The target is a PIN domain-containing protein from Actinomycetota.

Target sequence: MRVMIDTNVLLSSIIFRSSSTVSVIRASTQGPHELLLSTFVIEEARAVVARKWPKRREALEQYLLQLSFETIVTPLTPEPDLFDIRDPNDYPVLYSAIIGAADVFVTGDKDFVDVDVETPTIMTPSEFERFFSH

Starting antibody Fv, numbered sequentially along each chain: VH: QVQLVQSGAELKKPGSSVKVSCKASGYTFTDSFMNWVKQAPGQGLEWIGRIDPYDGETHYNQDFKDKATLTVDKSTNTAYMELSSLRSEDTAVYYCARLYDMALQDWGQGTLVTVSS VL: DIQMTQSPSTLSASVGDRVTITCKASENIYDDLSWYQQKPGKAPKLLIYGASDLHTGVPSRFSGSGSGTDFTLTISSLQPDDFATYYCGQDSMYGATFGQGTKVEVK

Here is the predicted structure of the unmutated complex.
Amino acid sequence: MRVMIDTNVLLSSIIFRSSSTVSVIRASTQGPHELLLSTFVIEEARAVVARKWPKRREALEQYLLQLSFETIVTPLTPEPDLFDIRDPNDYPVLYSAIIGAADVFVTGDKDFVDVDVETPTIMTPSEFERFFSH
Amino acid sequence: QVQLVQSGAELKKPGSSVKVSCKASGYTFTDSFMNWVKQAPGQGLEWIGRIDPYDGETHYNQDFKDKATLTVDKSTNTAYMELSSLRSEDTAVYYCARLYDMALQDWGQGTLVTVSS
Amino acid sequence: DIQMTQSPSTLSASVGDRVTITCKASENIYDDLSWYQQKPGKAPKLLIYGASDLHTGVPSRFSGSGSGTDFTLTISSLQPDDFATYYCGQDSMYGATFGQGTKVEVK
Repeated sequence: MRVMIDTNVLLSSIIFRSSSTVSVIRASTQGPHELLLSTFVIEEARAVVARKWPKRREALEQYLLQLSFETIVTPLTPEPDLFDIRDPNDYPVLYSAIIGAADVFVTGDKDFVDVDVETPTIMTPSEFERFFSH
Repeated sequence: QVQLVQSGAELKKPGSSVKVSCKASGYTFTDSFMNWVKQAPGQGLEWIGRIDPYDGETHYNQDFKDKATLTVDKSTNTAYMELSSLRSEDTAVYYCARLYDMALQDWGQGTLVTVSS
Repeated sequence: DIQMTQSPSTLSASVGDRVTITCKASENIYDDLSWYQQKPGKAPKLLIYGASDLHTGVPSRFSGSGSGTDFTLTISSLQPDDFATYYCGQDSMYGATFGQGTKVEVK
């Protein structure tokens, strides 16, 4: 399955090593699954770490270099008819998942609960872990 | 020098609400999560939640999800915590605390909220 | 949720004693462990972050050690100013957890 994650899932696994988000990344990087990261999420992660955890910037870059993932380039031109979302800052993340043909989008953000899309399947880290972990 | 200055003590009746403020200075307000911590009389520290002042994103302790609401005002560098439907077990000192790196480095002086009939 | 368990709950000591407080996490938290000091009527104060790094202005008689699930705060020679309650704590993206506290009191 092609699995995309949002910025908070990525940072929770890297910075805080949360068990549920570490499980999501571990499962997504093992066959037959493939982890997807958008350029938007990567750049947002860098900006957040530079602002909130400046001592962890080099750790973030080393983690990204060692992590196995496919990069999805987030388009600059939106397609507003694809879906509606309350917070415009969340549009690029889901848009990238759709453009990248993600099967699953993993997020803890409530704003995605009301989004009407057939694909990707949107789930929390805990839901992902329940369905794809033993 | 980082300072977090909280609003004064509150005496409240059961069923009412209270809004505690925490005014920050000495750092870029939007660069750090602001945390709120409860300490009931004679008890330990209990984390309530945190807010990212940059975009208003919040995370709550499940036990406080229906009790506390966290907000910020970026124009005044002030964080707020509102406690609703007050009960006697809400009587406590409430602290704001700044997360810098991986630790709560700076703490407000605390706000005593007393709930009594 | 990560549970943090401190021991002992209360410790009686004299000035000059070596004091050791332990903290156990319910799962691996690597070195993401902080120690706080609190005196009656005052806010908590950070002593140690990253399991072993002293916060600015903290006396060198305080030290922290450990990783994974088992952590220790040591006061090498207790001073009158050190009678207080000590808390361990951990942070995650989604929350924080504290130990129940250790009161260090005069013997």

All structures and binding outcomes described here come from computation, and none has been measured.

## Heavy E57R and light Y30H

The first mutant combines E57R in heavy CDR2 with Y30H in light CDR1. The starting antibody cannot be placed reliably on the target, so neither old residue has assignable contacts. The mutant is expected to be a much stronger binder and becomes the baseline.

Heavy Arg57 forms salt bridges with target Glu44 and Asp90 and rests against Asn89. Light His30 lies along target Arg17 and hydrogen-bonds to its backbone. Reversing a negative charge beside an acidic patch plausibly helps, but either substitution could account for the gain.

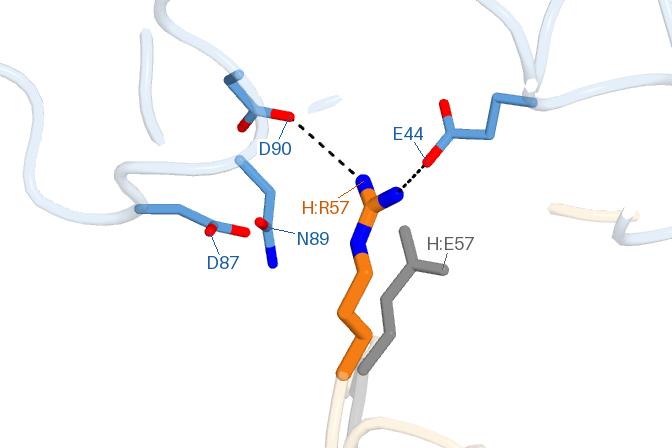
Heavy E57R near target Glu44, Asp87, Asn89 and Asp90, with the old binder superposed on the new pose (old side chain gray, new orange, target blue). Here and below, any dashes link polar atoms that lie close in one sampled model; the discussion ignores those that don't recur across predictions.

## Heavy R57Y and light E27N

Heavy R57Y replaces the arginine bridging target Glu44 and Asp90, while light E27N replaces a CDR1 glutamate hydrogen-bonded to target Ser19. The predicted effect is strongly negative, and the baseline stands.

The antibody no longer has a reliable placement. Tyrosine cannot supply a positive charge to the acidic patch, a likely cause, although the light chain also loses a charge.

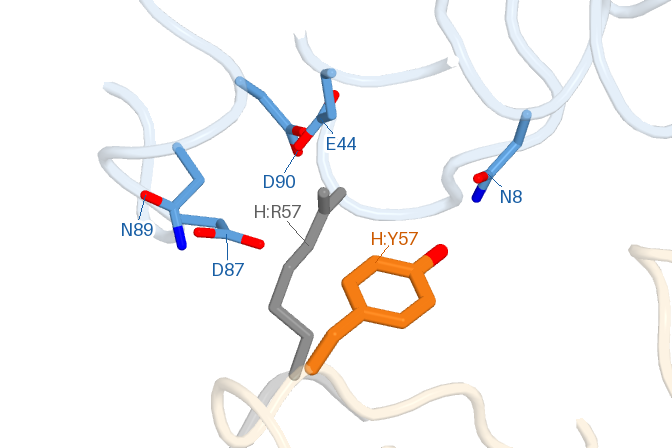
Heavy R57Y overlaid on the baseline pose, with target Glu44, Asp87, Asn89 and Asp90.

## Light E27D

Light E27D shortens the side chain that reaches target Ser19 while keeping its carboxylate. It is predicted to boost binding and is carried forward.

Light Asp27 retains the hydrogen bond, and elsewhere heavy Arg57 trades target Glu44 for Asp87. A shorter side chain may be less costly to hold in place, but the contacts offer no clear explanation.

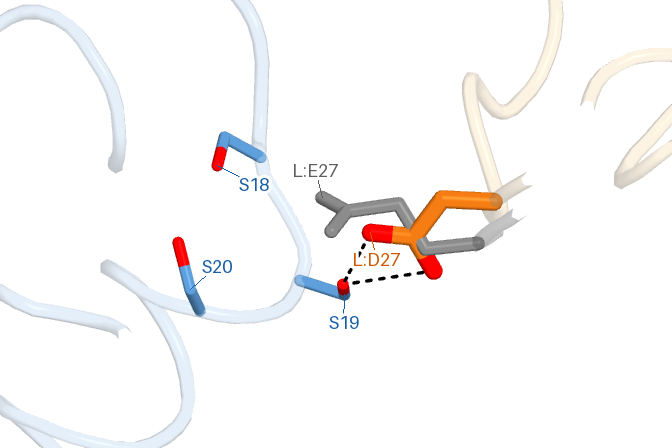
Light E27D beside target Ser18, Ser19 and Ser20.

## Light M93S

Light Met93, in CDR3, nestles among target Asn8, Leu11, Ser12, Phe16 and Trp53. The M93S substitution is computed to be highly unfavorable, so methionine stays.

No dependable pose emerges. Serine is probably too short and polar to fill the partly hydrophobic space between the target helix and Trp53, to which a flexible methionine can mold itself.

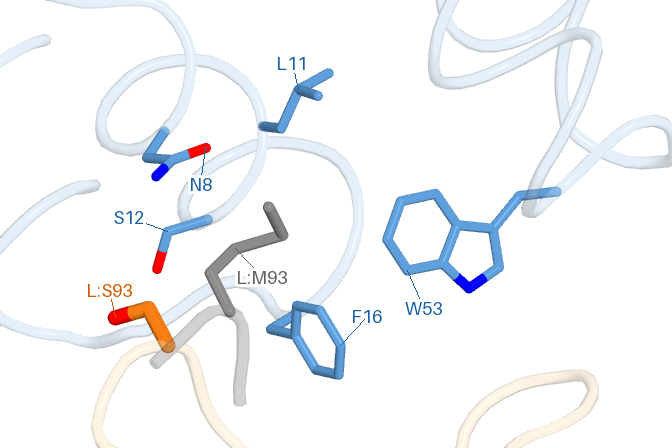
Light M93S overlaid on the baseline pose, among target Asn8, Leu11, Ser12, Phe16 and Trp53.

## Heavy S32T

Heavy S32T adds a methyl group to a CDR1 residue that only grazes target Lys52. This mutant is expected to be a far weaker binder and is dropped.

Threonine makes the same glancing contact. Elsewhere, heavy Arg57 loses its bridges to target Asp87 and Asp90, and heavy Asp101 loses its backbone hydrogen bond with target Trp53, which now meets heavy Met102. The branched side chain may nudge neighboring loops, since the local contact does not explain the loss.

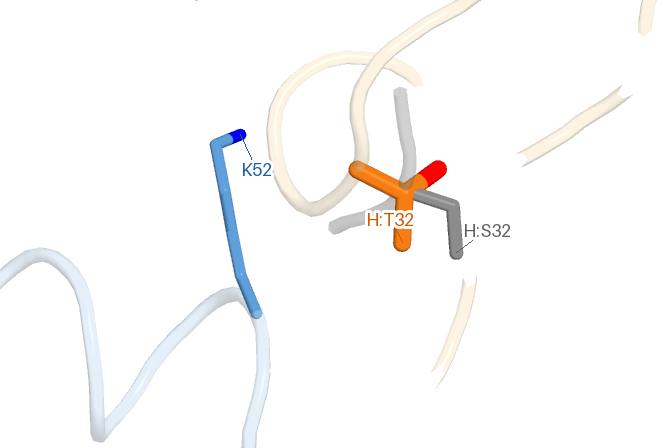
Heavy S32T next to target Lys52.

## Heavy Y54R

Heavy Tyr54, in CDR2, leans against target Arg51. The Y54R substitution is predicted to diminish binding sharply, leaving the baseline unchanged.

The new arginine puts positive charge close to target Arg51, and the pose shifts. New contacts form, including a salt bridge from heavy Asp52 to target Arg51, but heavy Thr30 loses its backbone hydrogen bond with target Lys52 and heavy Arg57 its bridge to target Asp87. Charge repulsion is the likely trigger.

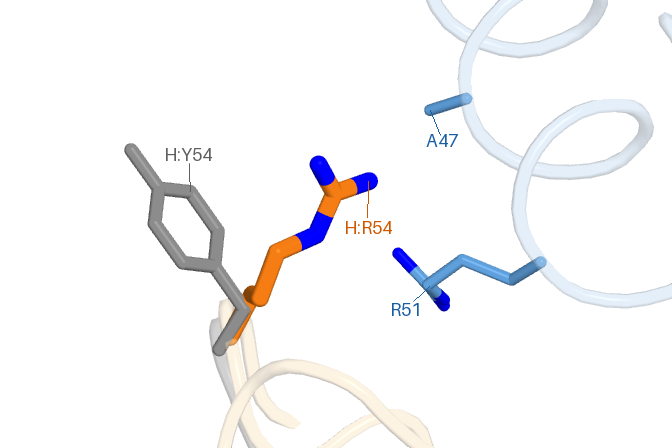
Heavy Y54R near target Ala47 and Arg51, with the old binder superposed on the new pose.

## Light D91E

Light D91E lengthens an acidic CDR3 residue that touches target Phe16. The predicted effect is strongly positive, and this mutant becomes the baseline.

Light Glu91 still contacts that ring, while heavy Arg57 returns to target Glu44 and leaves Asp87 and Asp90. The extra methylene may fit the ring better, though the contacts hardly explain so large a gain. The arginine's switch is a doubtful cause, because it left Glu44 in an earlier favorable mutant.

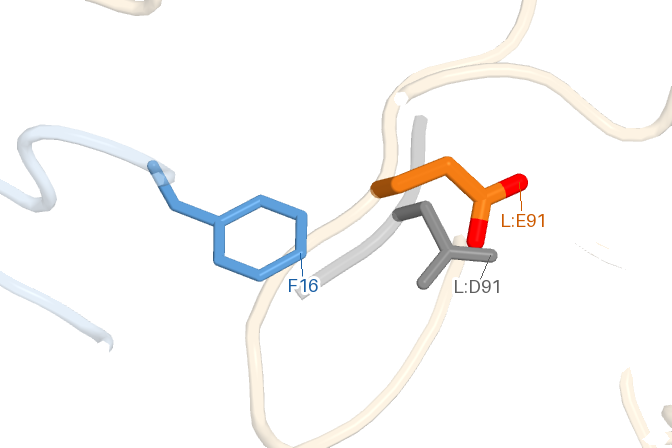
Light D91E against target Phe16.

## Heavy R57H and light S92M

Heavy R57H replaces the partner of target Glu44, and light S92M enlarges a residue that just brushes target Phe16 and Ser18. The pair is computed to be unfavorable, and neither is kept.

Light Met92 makes fuller contact with both target residues, but heavy His57 finds no lasting partner. Histidine is shorter than arginine and mostly neutral, so the lost salt bridge may outweigh any added packing.

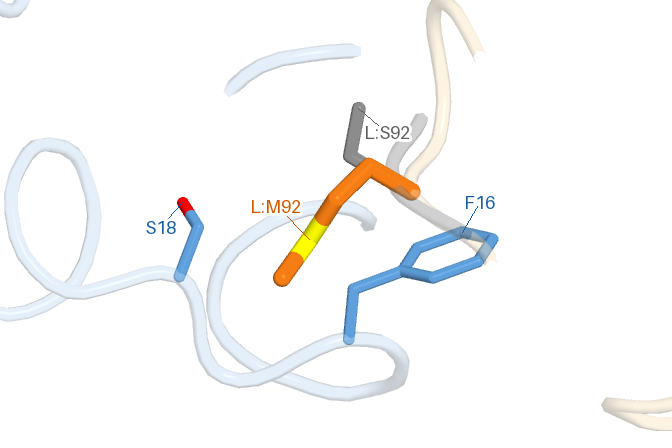
Light S92M with target Phe16 and Ser18.

## Heavy R57H and light Y94Q

Heavy R57H, again replacing the partner of target Glu44, now comes with light Y94Q, where the tyrosine lies against target Asn8 and Gly108. A much weaker binder is expected, and the baseline holds.

Neither new residue keeps a stable contact, and light Met93 loses touch with target Leu11. The steeper fall than in the previous mutant suggests that the tyrosine ring matters, perhaps partly by positioning its neighbor, but the comparison does not isolate it.

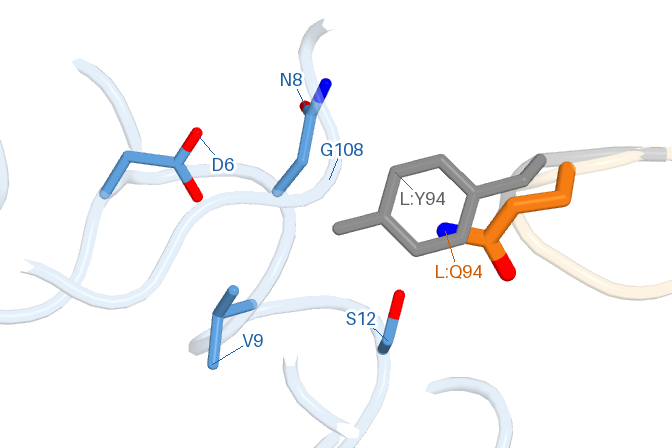
Light Y94Q near target Asp6, Asn8, Val9, Ser12 and Gly108.

## Light D31R

Light D31R reverses the charge of a CDR1 aspartate paired with target Arg17. It is predicted to diminish binding greatly and is discarded.

Light Arg31 has no persistent contact, and neighboring light Asp32 also loses its salt bridge to target Arg17. The aspartates seem to form an acidic cradle that an added positive charge disrupts.

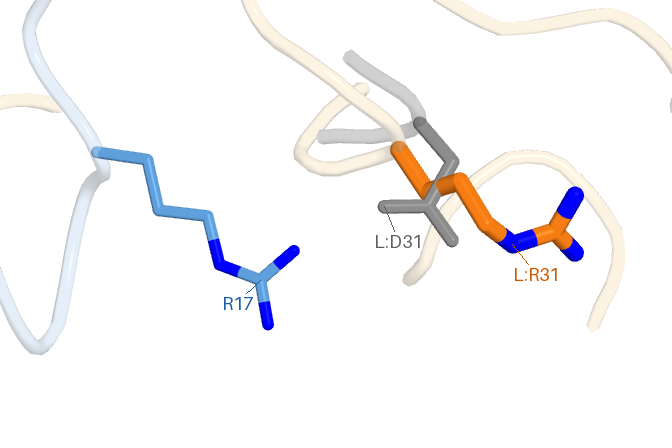
Light D31R beside target Arg17.

## Heavy F33Y and heavy R57V

Heavy F33Y adds a hydroxyl to the CDR1 ring resting on target Lys52 and Trp53, while heavy R57V replaces the arginine paired with target Glu44. The predicted effect is negative, so the baseline remains.

Heavy Tyr33 preserves the ring's contacts, whereas heavy Val57 makes no lasting ones. The missing salt bridge is the more likely cause.

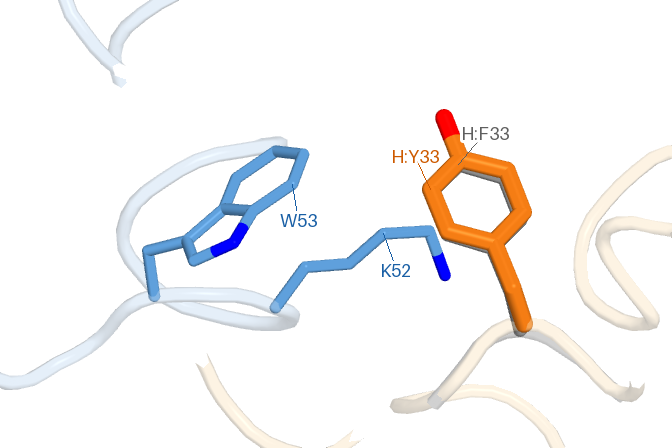
Heavy F33Y in the double mutant, with target Lys52 and Trp53.

## Heavy D31L and light Y94R

Heavy D31L replaces an aspartate touching target Arg51, and light Y94R replaces the ring against target Asn8 and Gly108. Together they are computed to be very unfavorable and are not retained.

The complex cannot be modelled with confidence. Leucine removes a negative charge near a basic stretch of the target, and arginine puts a flexible cation where a ring fitted. Either could be responsible.

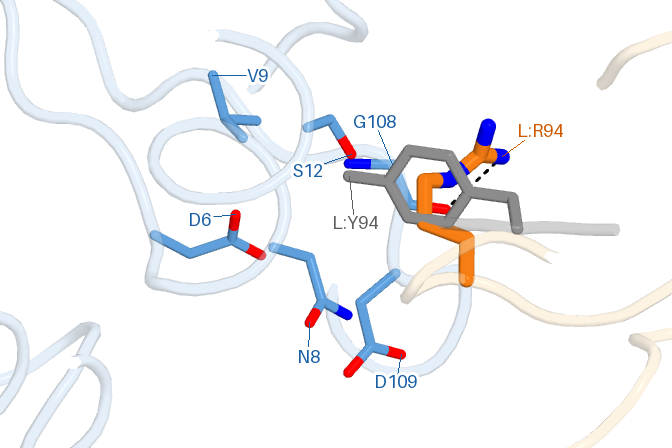
Light Y94R with target Asp6, Asn8, Gly108 and Asp109.

## Heavy F33Y

Here heavy F33Y appears alone, at the ring contacting target Lys52 and Trp53. The predicted effect is essentially neutral, and the baseline keeps phenylalanine.

Tyrosine makes the same contacts, so its hydroxyl appears tolerated without adding anything. This points to heavy R57V as the source of the earlier double mutant's loss.

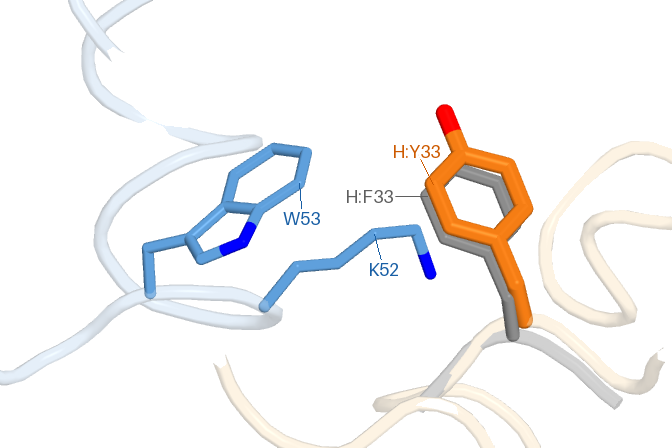
Heavy F33Y alone, with target Lys52 and Trp53.

## Heavy F33E and heavy D101N

Heavy F33E swaps that same ring for a carboxylate. Heavy D101N neutralizes a CDR3 aspartate that bridges target Lys55 and Arg56 and makes a backbone hydrogen bond with Trp53. The mutant is expected to be a far weaker binder and is set aside.

Its placement on the target is uncertain. Losing aromatic packing and losing charge pairing are both plausible causes, and they cannot be separated here.

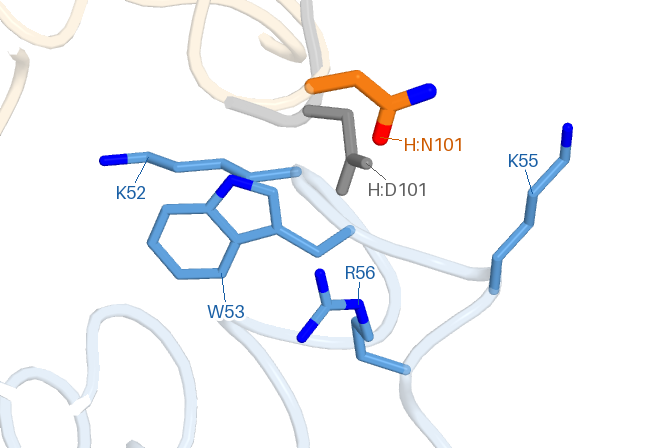
Heavy D101N with target Lys52, Trp53, Lys55 and Arg56.

## What the predictions favor

The best design carries heavy E57R with light E27D, Y30H and D91E. It has a confidently modelled interface and is expected to be a much stronger binder than the starting antibody.

Best design: VH: QVQLVQSGAELKKPGSSVKVSCKASGYTFTDSFMNWVKQAPGQGLEWIGRIDPYDGRTHYNQDFKDKATLTVDKSTNTAYMELSSLRSEDTAVYYCARLYDMALQDWGQGTLVTVSS VL: DIQMTQSPSTLSASVGDRVTITCKASDNIHDDLSWYQQKPGKAPKLLIYGASDLHTGVPSRFSGSGSGTDFTLTISSLQPDDFATYYCGQESMYGATFGQGTKVEVK

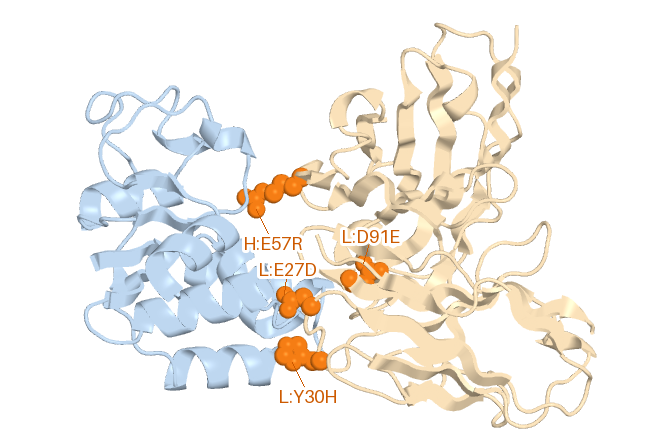
The final complex, with the target pale blue, the binder pale orange and the substituted side chains as orange spheres.

The predictions favor matching the target's charges patch by patch. That means arginine at heavy 57 for the acidic region around target Glu44, and aspartates at light 31 and 32 for target Arg17, with light His30 alongside. Heavy Asp52 and Asp101 complement target Lys52, Lys55 and Arg56, although neither is tested alone.

Around target Phe16 and Trp53, the predictions favor a long hydrophobic side chain at light 93, as methionine provides, and glutamate over aspartate at light 91. Near target Ser19, the shorter aspartate is preferred at light 27. Aromatic rings appear to suit heavy 54, light 94 and heavy 33, where phenylalanine and tyrosine fare alike.

The predictions argue against positive charge facing target Arg17 or Arg51, a small polar residue at light 93, and threonine at heavy 32. Every mutant that gives up heavy Arg57 is also predicted to bind more weakly, though each carries a second substitution.